The starting design was an 85-residue helical minibinder directed at a response regulator from Paracoccus.

Target sequence: MMYRIMIVEDEYWTAMHLANEARDRRAIVLGPISSIEKAVKFLEGPEPPDVAILDIQLRFDEVFPLADMMREARIPFIFATGYEPEDLPERFSDVPHFVKPFMGGECIEAVLDLAAAKRAAE

Starting design: SRKEFVAYVVRLALQFVEQNPDMPEEDLNRFVGEFLTWLPALIKKLESSPEAKKRAREHLRKLLPHVKNEELRRRIREAIEELAQ

Predicted structure:
Amino acid sequence: MMYRIMIVEDEYWTAMHLANEARDRRAIVLGPISSIEKAVKFLEGPEPPDVAILDIQLRFDEVFPLADMMREARIPFIFATGYEPEDLPERFSDVPHFVKPFMGGECIEAVLDLAAAKRAAE
Amino acid sequence: SRKEFVAYVVRLALQFVEQNPDMPEEDLNRFVGEFLTWLPALIKKLESSPEAKKRAREHLRKLLPHVKNEELRRRIREAIEELAQ
Repeated sequence: MMYRIMIVEDEYWTAMHLANEARDRRAIVLGPISSIEKAVKFLEGPEPPDVAILDIQLRFDEVFPLADMMREARIPFIFATGYEPEDLPERFSDVPHFVKPFMGGECIEAVLDLAAAKRAAE
Repeated sequence: SRKEFVAYVVRLALQFVEQNPDMPEEDLNRFVGEFLTWLPALIKKLESSPEAKKRAREHLRKLLPHVKNEELRRRIREAIEELAQ
């Protein structure tokens, strides 16, 4: 069964790298999406993602409300960031995060593990 | 593996450029520029095997003909030199 991974990232190389790793692992890529507005439309649509990768650097103030929406929808996610994650809001301290540069395969495997764990719990 | 990763990502970047020959130059330059900002940080973060460094240099040399922007070409050559150390 194929998982649906939403990738929210505006950096062309990083977006391509993650999408390629997801495709190699037979996951469906939603996006890559370069705007918070488009990400919200996916969440509100008929087929929401199973899991997401959120780039904090895209829109720092806007990504955290998106993450709150995903938590309310019970969609697991991780953060991918260009900086050390020291300043993340404490409410997200339990969320896995990857600091750029990272191995995209490790990032994709982490989100697939989250999706699988959620499905097993249901 | 971590020691082989640098060769893999440079090959991935090269393949993307080769598979998209009609990419507008602005998009090509953005992609390559982002990759070349990312790559030195990766080289510093991960220990790469001599074989991976050699393959990465080979892939970077194959990338040069696709890139017309002189600053990006200089940065590609600098990455090749860094991987030779």

All structures and binding outcomes were computed, and none came from experiment. The binder's first two helices lay around target W13, enclosing it with V9, L12, A13, F16's neighbour F31, F35 and W38. One edge of the interface reached target D10 and E11, and another met the target loop bearing P101 and M103. Each design was made from, and compared with, the best so far, called the template. Swaps always refer to binder residues.

Y8F removed the hydroxyl from a first-helix tyrosine that lay against target E21 and hydrogen-bonded to it. The model indicated a much weaker interface and gave no reliable pose. Since only the hydroxyl differed, its bond to the carboxylate probably helped anchor this helix.

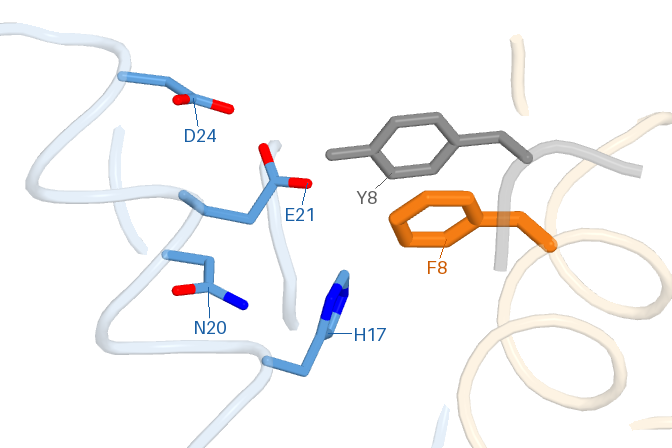
Y8F beside target H17, N20, E21 and D24, with the old side chain gray, the new one orange and target residues blue. These views use one predicted model apiece and draw its polar contacts as dashes; some don't hold up in repeat predictions, and the text doesn't count them.

L42S replaced a second-helix leucine that only grazed target P101. What it produced was far weaker predicted binding. Serine still grazed P101, and binder F5 gained contact with target H17. These contacts did not explain the loss, though a small polar residue may have supported the binder's own packing poorly.

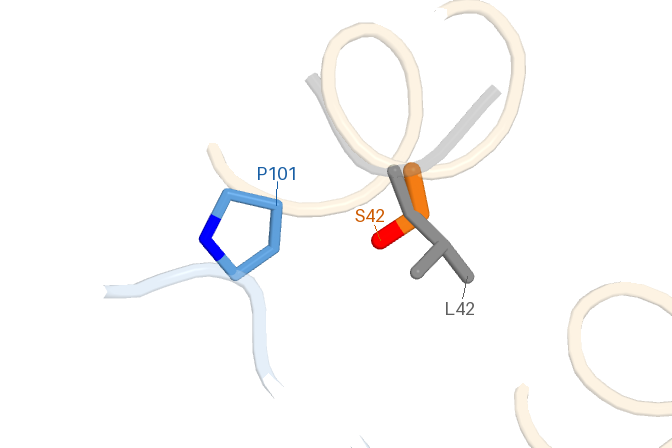
L42S beside target P101.

F16Y and F31T were made together. F16, in the first helix, touched target Y12 and M16, while F31, in the second, touched both of these and W13. The variant's predicted affinity fell sharply, and its placement was uncertain. Both swaps brought hydroxyls to a hydrophobic patch, a plausible cost, but their effects could not be separated.

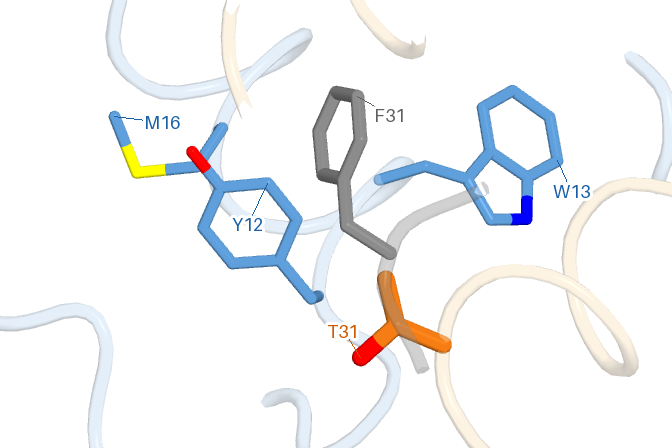
F31T, one of the paired swaps, near target Y12, W13 and M16.

E34F replaced a second-helix glutamate that rested on target E11 and Y12 and hydrogen-bonded to the backbone of Y12 and W13. It amounted to a large downgrade in modelled binding, with no dependable pose. The carboxylate probably capped exposed backbone NH groups at the start of the target helix, which a phenyl ring cannot do.

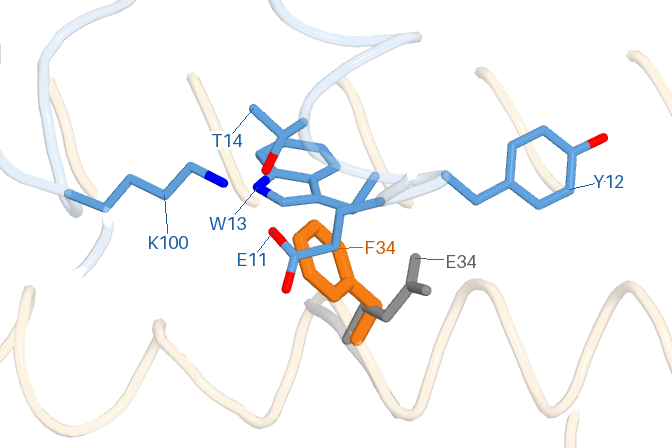
E34F laid onto the template's pose, near target E11, Y12, W13, T14 and K100.

E34A cut the same backbone-bonding glutamate down to a methyl group. Introducing it greatly decreased predicted affinity and left the complex without a settled arrangement. Because a small residue fared as poorly as a large one, lost hydrogen bonds were a likelier cause than crowding.

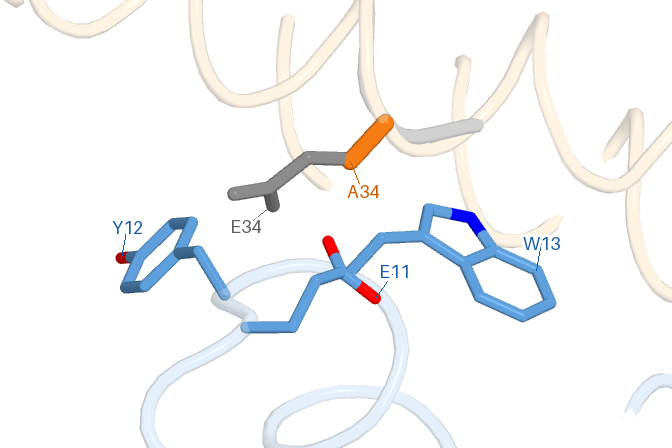
E34A near target E11, Y12 and W13.

L12Q and F35M changed a first-helix leucine spanning target W13, M16, H17 and N20 and a second-helix phenylalanine lying on W13. According to the model, the pair weakened the interface severely, and no trustworthy pose emerged. Two flexible side chains may have enclosed the tryptophan less well, though neither could be blamed individually.

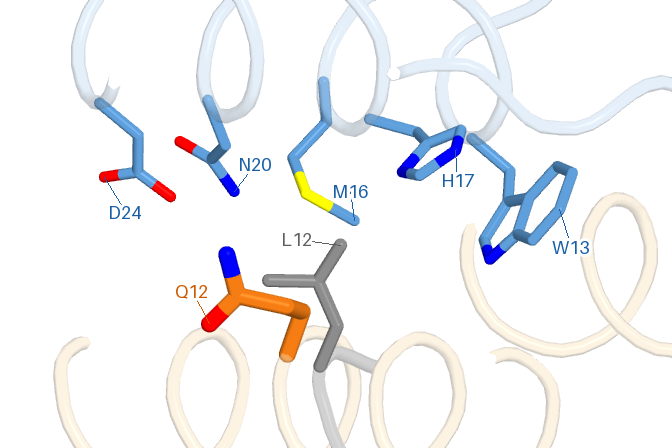
L12Q, one of the paired swaps, near target W13, M16, H17, N20 and D24.

F31I, made alone, replaced the ring that contacted target Y12, W13 and M16. The result was much weaker predicted binding, and the binder could not be placed with confidence. Isoleucine is also hydrophobic, so the site apparently needed the reach or flat face of phenylalanine.

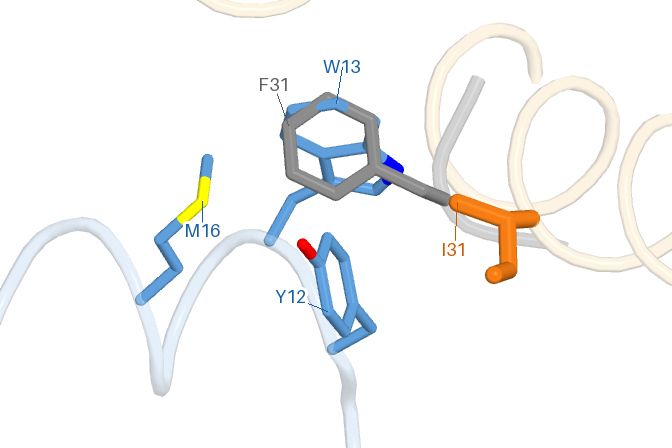
F31I near target Y12, W13 and M16.

E34M exchanged the glutamate bonded to the backbone of target Y12 and W13 for an uncharged residue of similar length. This variant's computed affinity dropped steeply, and its pose was unresolved. Length evidently could not substitute for the carboxylate's hydrogen bonds.

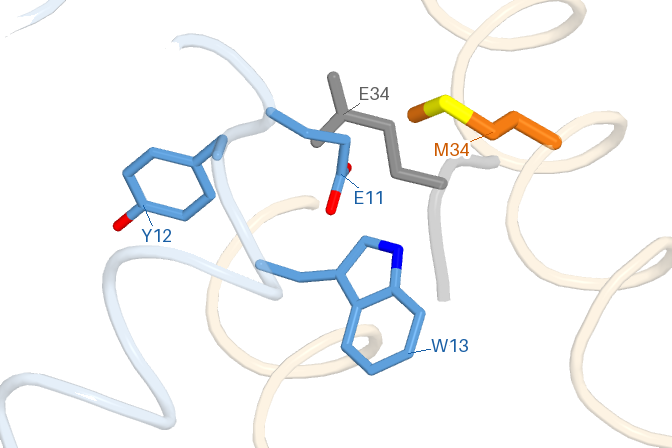
E34M near target E11, Y12 and W13.

E70P altered a fourth-helix residue with no consistent target contact. The model rated it an upgrade to binding, and it became the template. Proline made no consistent contact either, so the interface offered no explanation. It may have stiffened the backbone near the start of that helix.

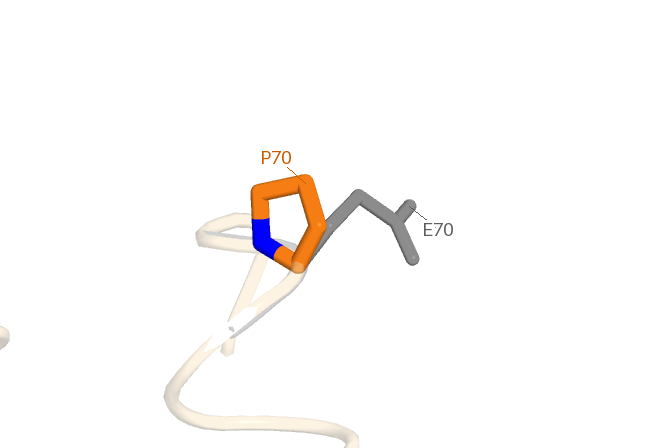
E70P, with no target residue close enough to be drawn.

F5Y added a hydroxyl to a first-helix ring that rested on target M103. Introducing it increased predicted affinity, and it was carried forward. Tyrosine kept the M103 contact and hydrogen-bonded to target H17 and the backbone of G104. These bonds probably outweighed two changes elsewhere: binder K45 lost a bond to the backbone of target V99, and binder R30 came near the like-charged target R59.

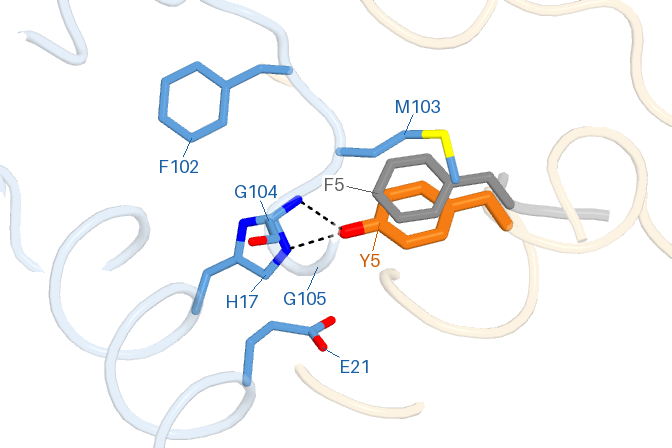
F5Y near target H17, E21, F102, M103, G104 and G105.

W38F and P40T were combined in the second helix, where W38 touched target W13, H17 and P101 and P40 had no persistent contact. The model indicated a stronger interface, and both swaps entered the template. F38 kept all three partners, T40 stayed clear of the target, and binder L42 lost its packing against P101. The smaller ring may have fitted better, or removing proline may have regularized the helix, but neither swap was tested alone.

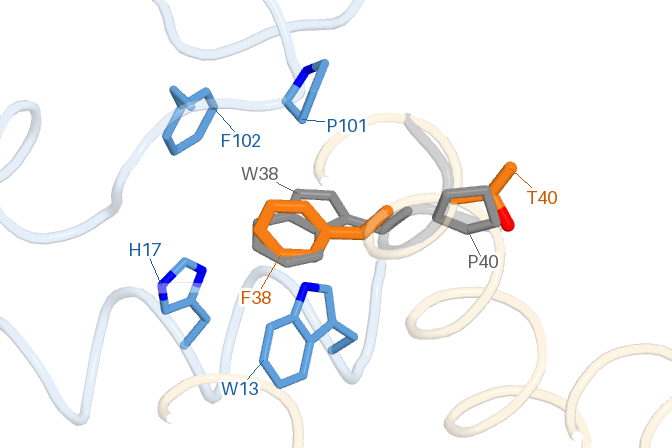
W38F and P40T, with target W13, H17, P101 and F102.

R30L replaced a second-helix arginine that hydrogen-bonded to the backbone of target D10. What it produced was essentially unaltered predicted binding, so the template kept arginine. Leucine made no lasting target contact. The bond may have been worth little, or its loss may have been offset by removing a positive charge near target R59.

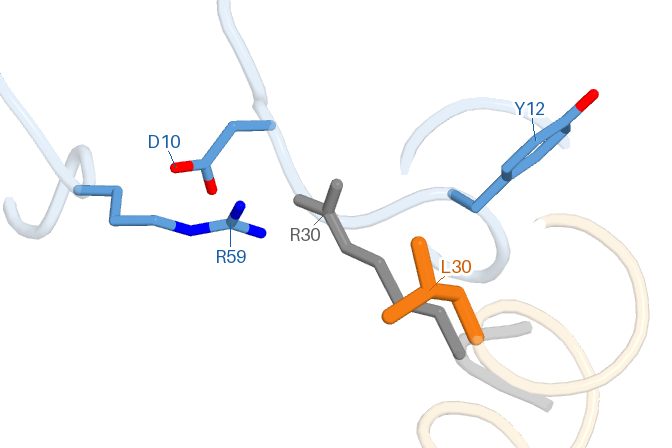
R30L near target D10, Y12 and R59.

F38L removed the ring that lay against target W13, H17 and P101. The variant's predicted affinity decreased greatly. Leucine kept W13 and P101 but missed H17. Binder L42 regained P101, while binder Y8 lost a hydrogen bond to target N20 and binder L12 lost contact with that residue. An aromatic ring seemed necessary to fill this space and keep the neighbouring helix seated.

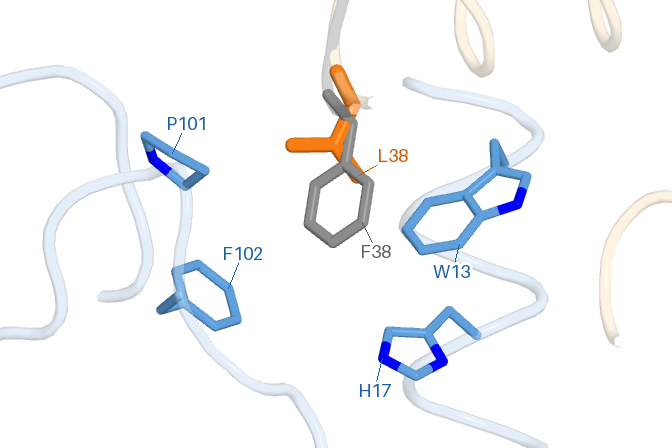
F38L near target W13, H17, P101 and F102.

L12T shortened the leucine that spanned target W13, M16, H17 and N20. In the prediction it was roughly neutral for binding, and it was not adopted. Threonine retained only W13 and M16. Binder Y8 lost its bond to target N20 and binder F38 its contact with target H17, while binder K45 gained packing on target P101. The contacts with W13 and M16 may therefore have been the ones that mattered at this position.

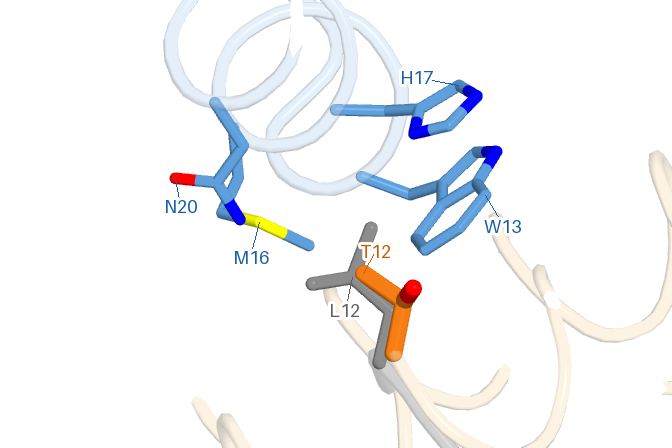
L12T near target W13, M16, H17 and N20.

L42W enlarged the leucine that was just within reach of target P101. Introducing it left predicted affinity about the same, and the template was retained. Tryptophan covered target P101, F102 and M103, but binder K45 lost its hydrogen bond to the P101 backbone, so gain and loss may have cancelled. Taken with L42S, this suggested that hydrophobic bulk here mattered more than added target contact.

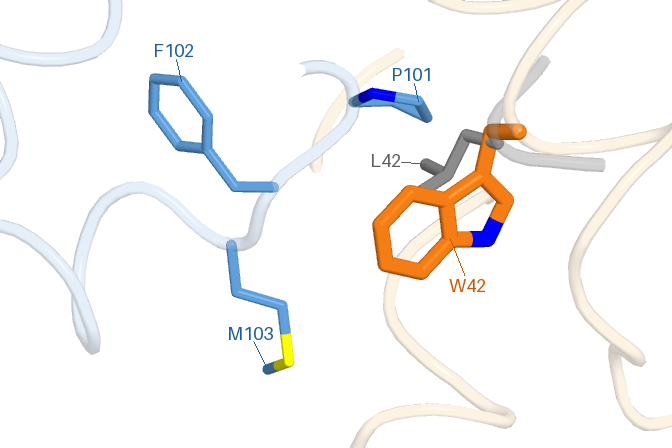
L42W near target P101, F102 and M103.

E34F was tried again on the updated template, where the glutamate touched target E11 and still bonded to the backbone of Y12 and W13. The model showed a greatly weakened interface. Phenylalanine kept the E11 contact but made neither backbone bond, and binder R30 lost its bond to target D10. The swaps adopted since the earlier attempt apparently could not compensate for the missing carboxylate.

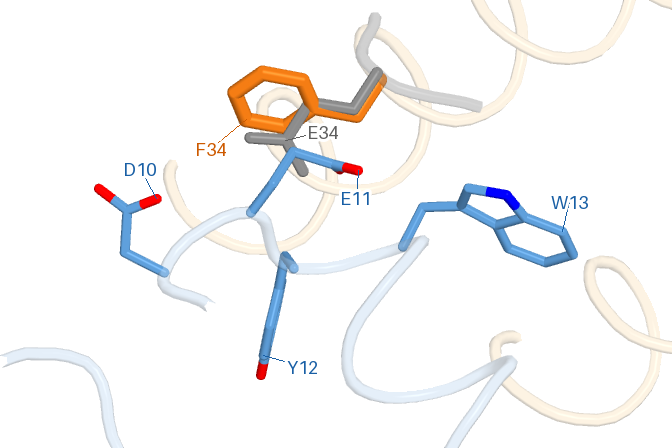
E34F near target D10, E11, Y12 and W13.

F31L and F35L replaced two second-helix rings, the first touching target Y12, W13 and M16 and the second W13. Together they produced far weaker predicted binding. Both leucines still reached W13, and L31 kept Y12 but lost M16. Smaller aliphatic side chains probably filled the patch less completely, in line with F31I, although each swap's share was unknown.

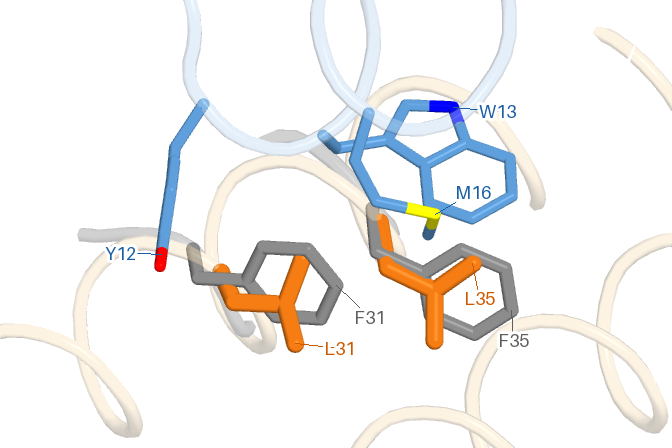
F31L and F35L near target Y12, W13 and M16.

F31H and F35P changed the same two rings flanking target W13. The variant's computed affinity fell markedly, and no credible pose was found. Histidine is smaller and more polar than phenylalanine, and proline can break a helix, so either or both could have been responsible.

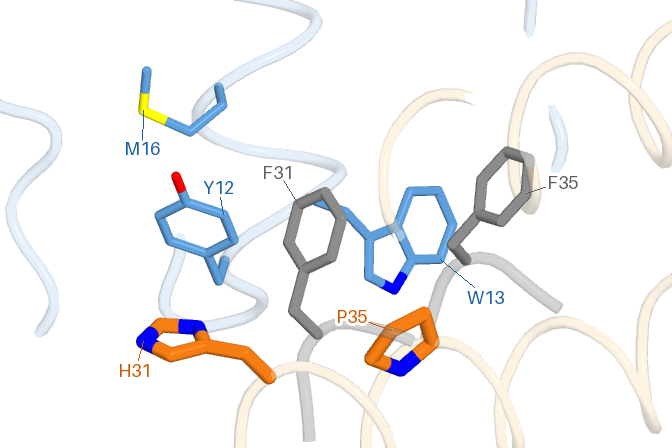
F31H and F35P near target Y12, W13 and M16.

The best design carried F5Y, W38F, P40T and E70P. Its predicted binding was far better than that of the starting design, and its interface was modelled with confidence.

Final design: SRKEYVAYVVRLALQFVEQNPDMPEEDLNRFVGEFLTFLTALIKKLESSPEAKKRAREHLRKLLPHVKNPELRRRIREAIEELAQ

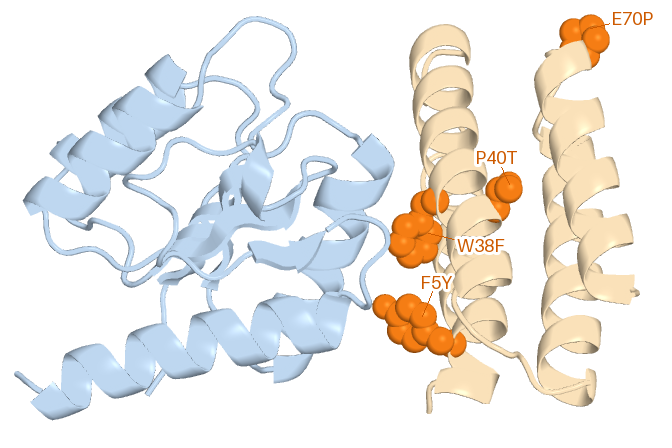
The final complex, with the target pale blue, the binder pale orange and side chains that differ from the start as orange spheres.

Overall, the predictions favored a hydrophobic enclosure for target W13, held in place by hydrogen bonds. On the binder, this meant phenylalanine at 31 against target Y12, W13 and M16, and an aromatic ring at 38 bridging target W13, H17 and P101. Binder F16 and F35 also lined this patch, but were changed only in pairs. The favored polar anchors were glutamate at 34 for the backbone of target Y12 and W13, tyrosine at 8 for target E21 and N20, and tyrosine at 5 for target H17 and G104. Proline at 70 was also favored, away from the interface.

Binder positions 12 and 30 tolerated threonine and leucine respectively, and position 42 accepted tryptophan, all without predicted gain. The predictions argued against nonpolar residues at 34, removing either tyrosine hydroxyl, aliphatic replacements for the rings at 31 and 38, and serine at 42.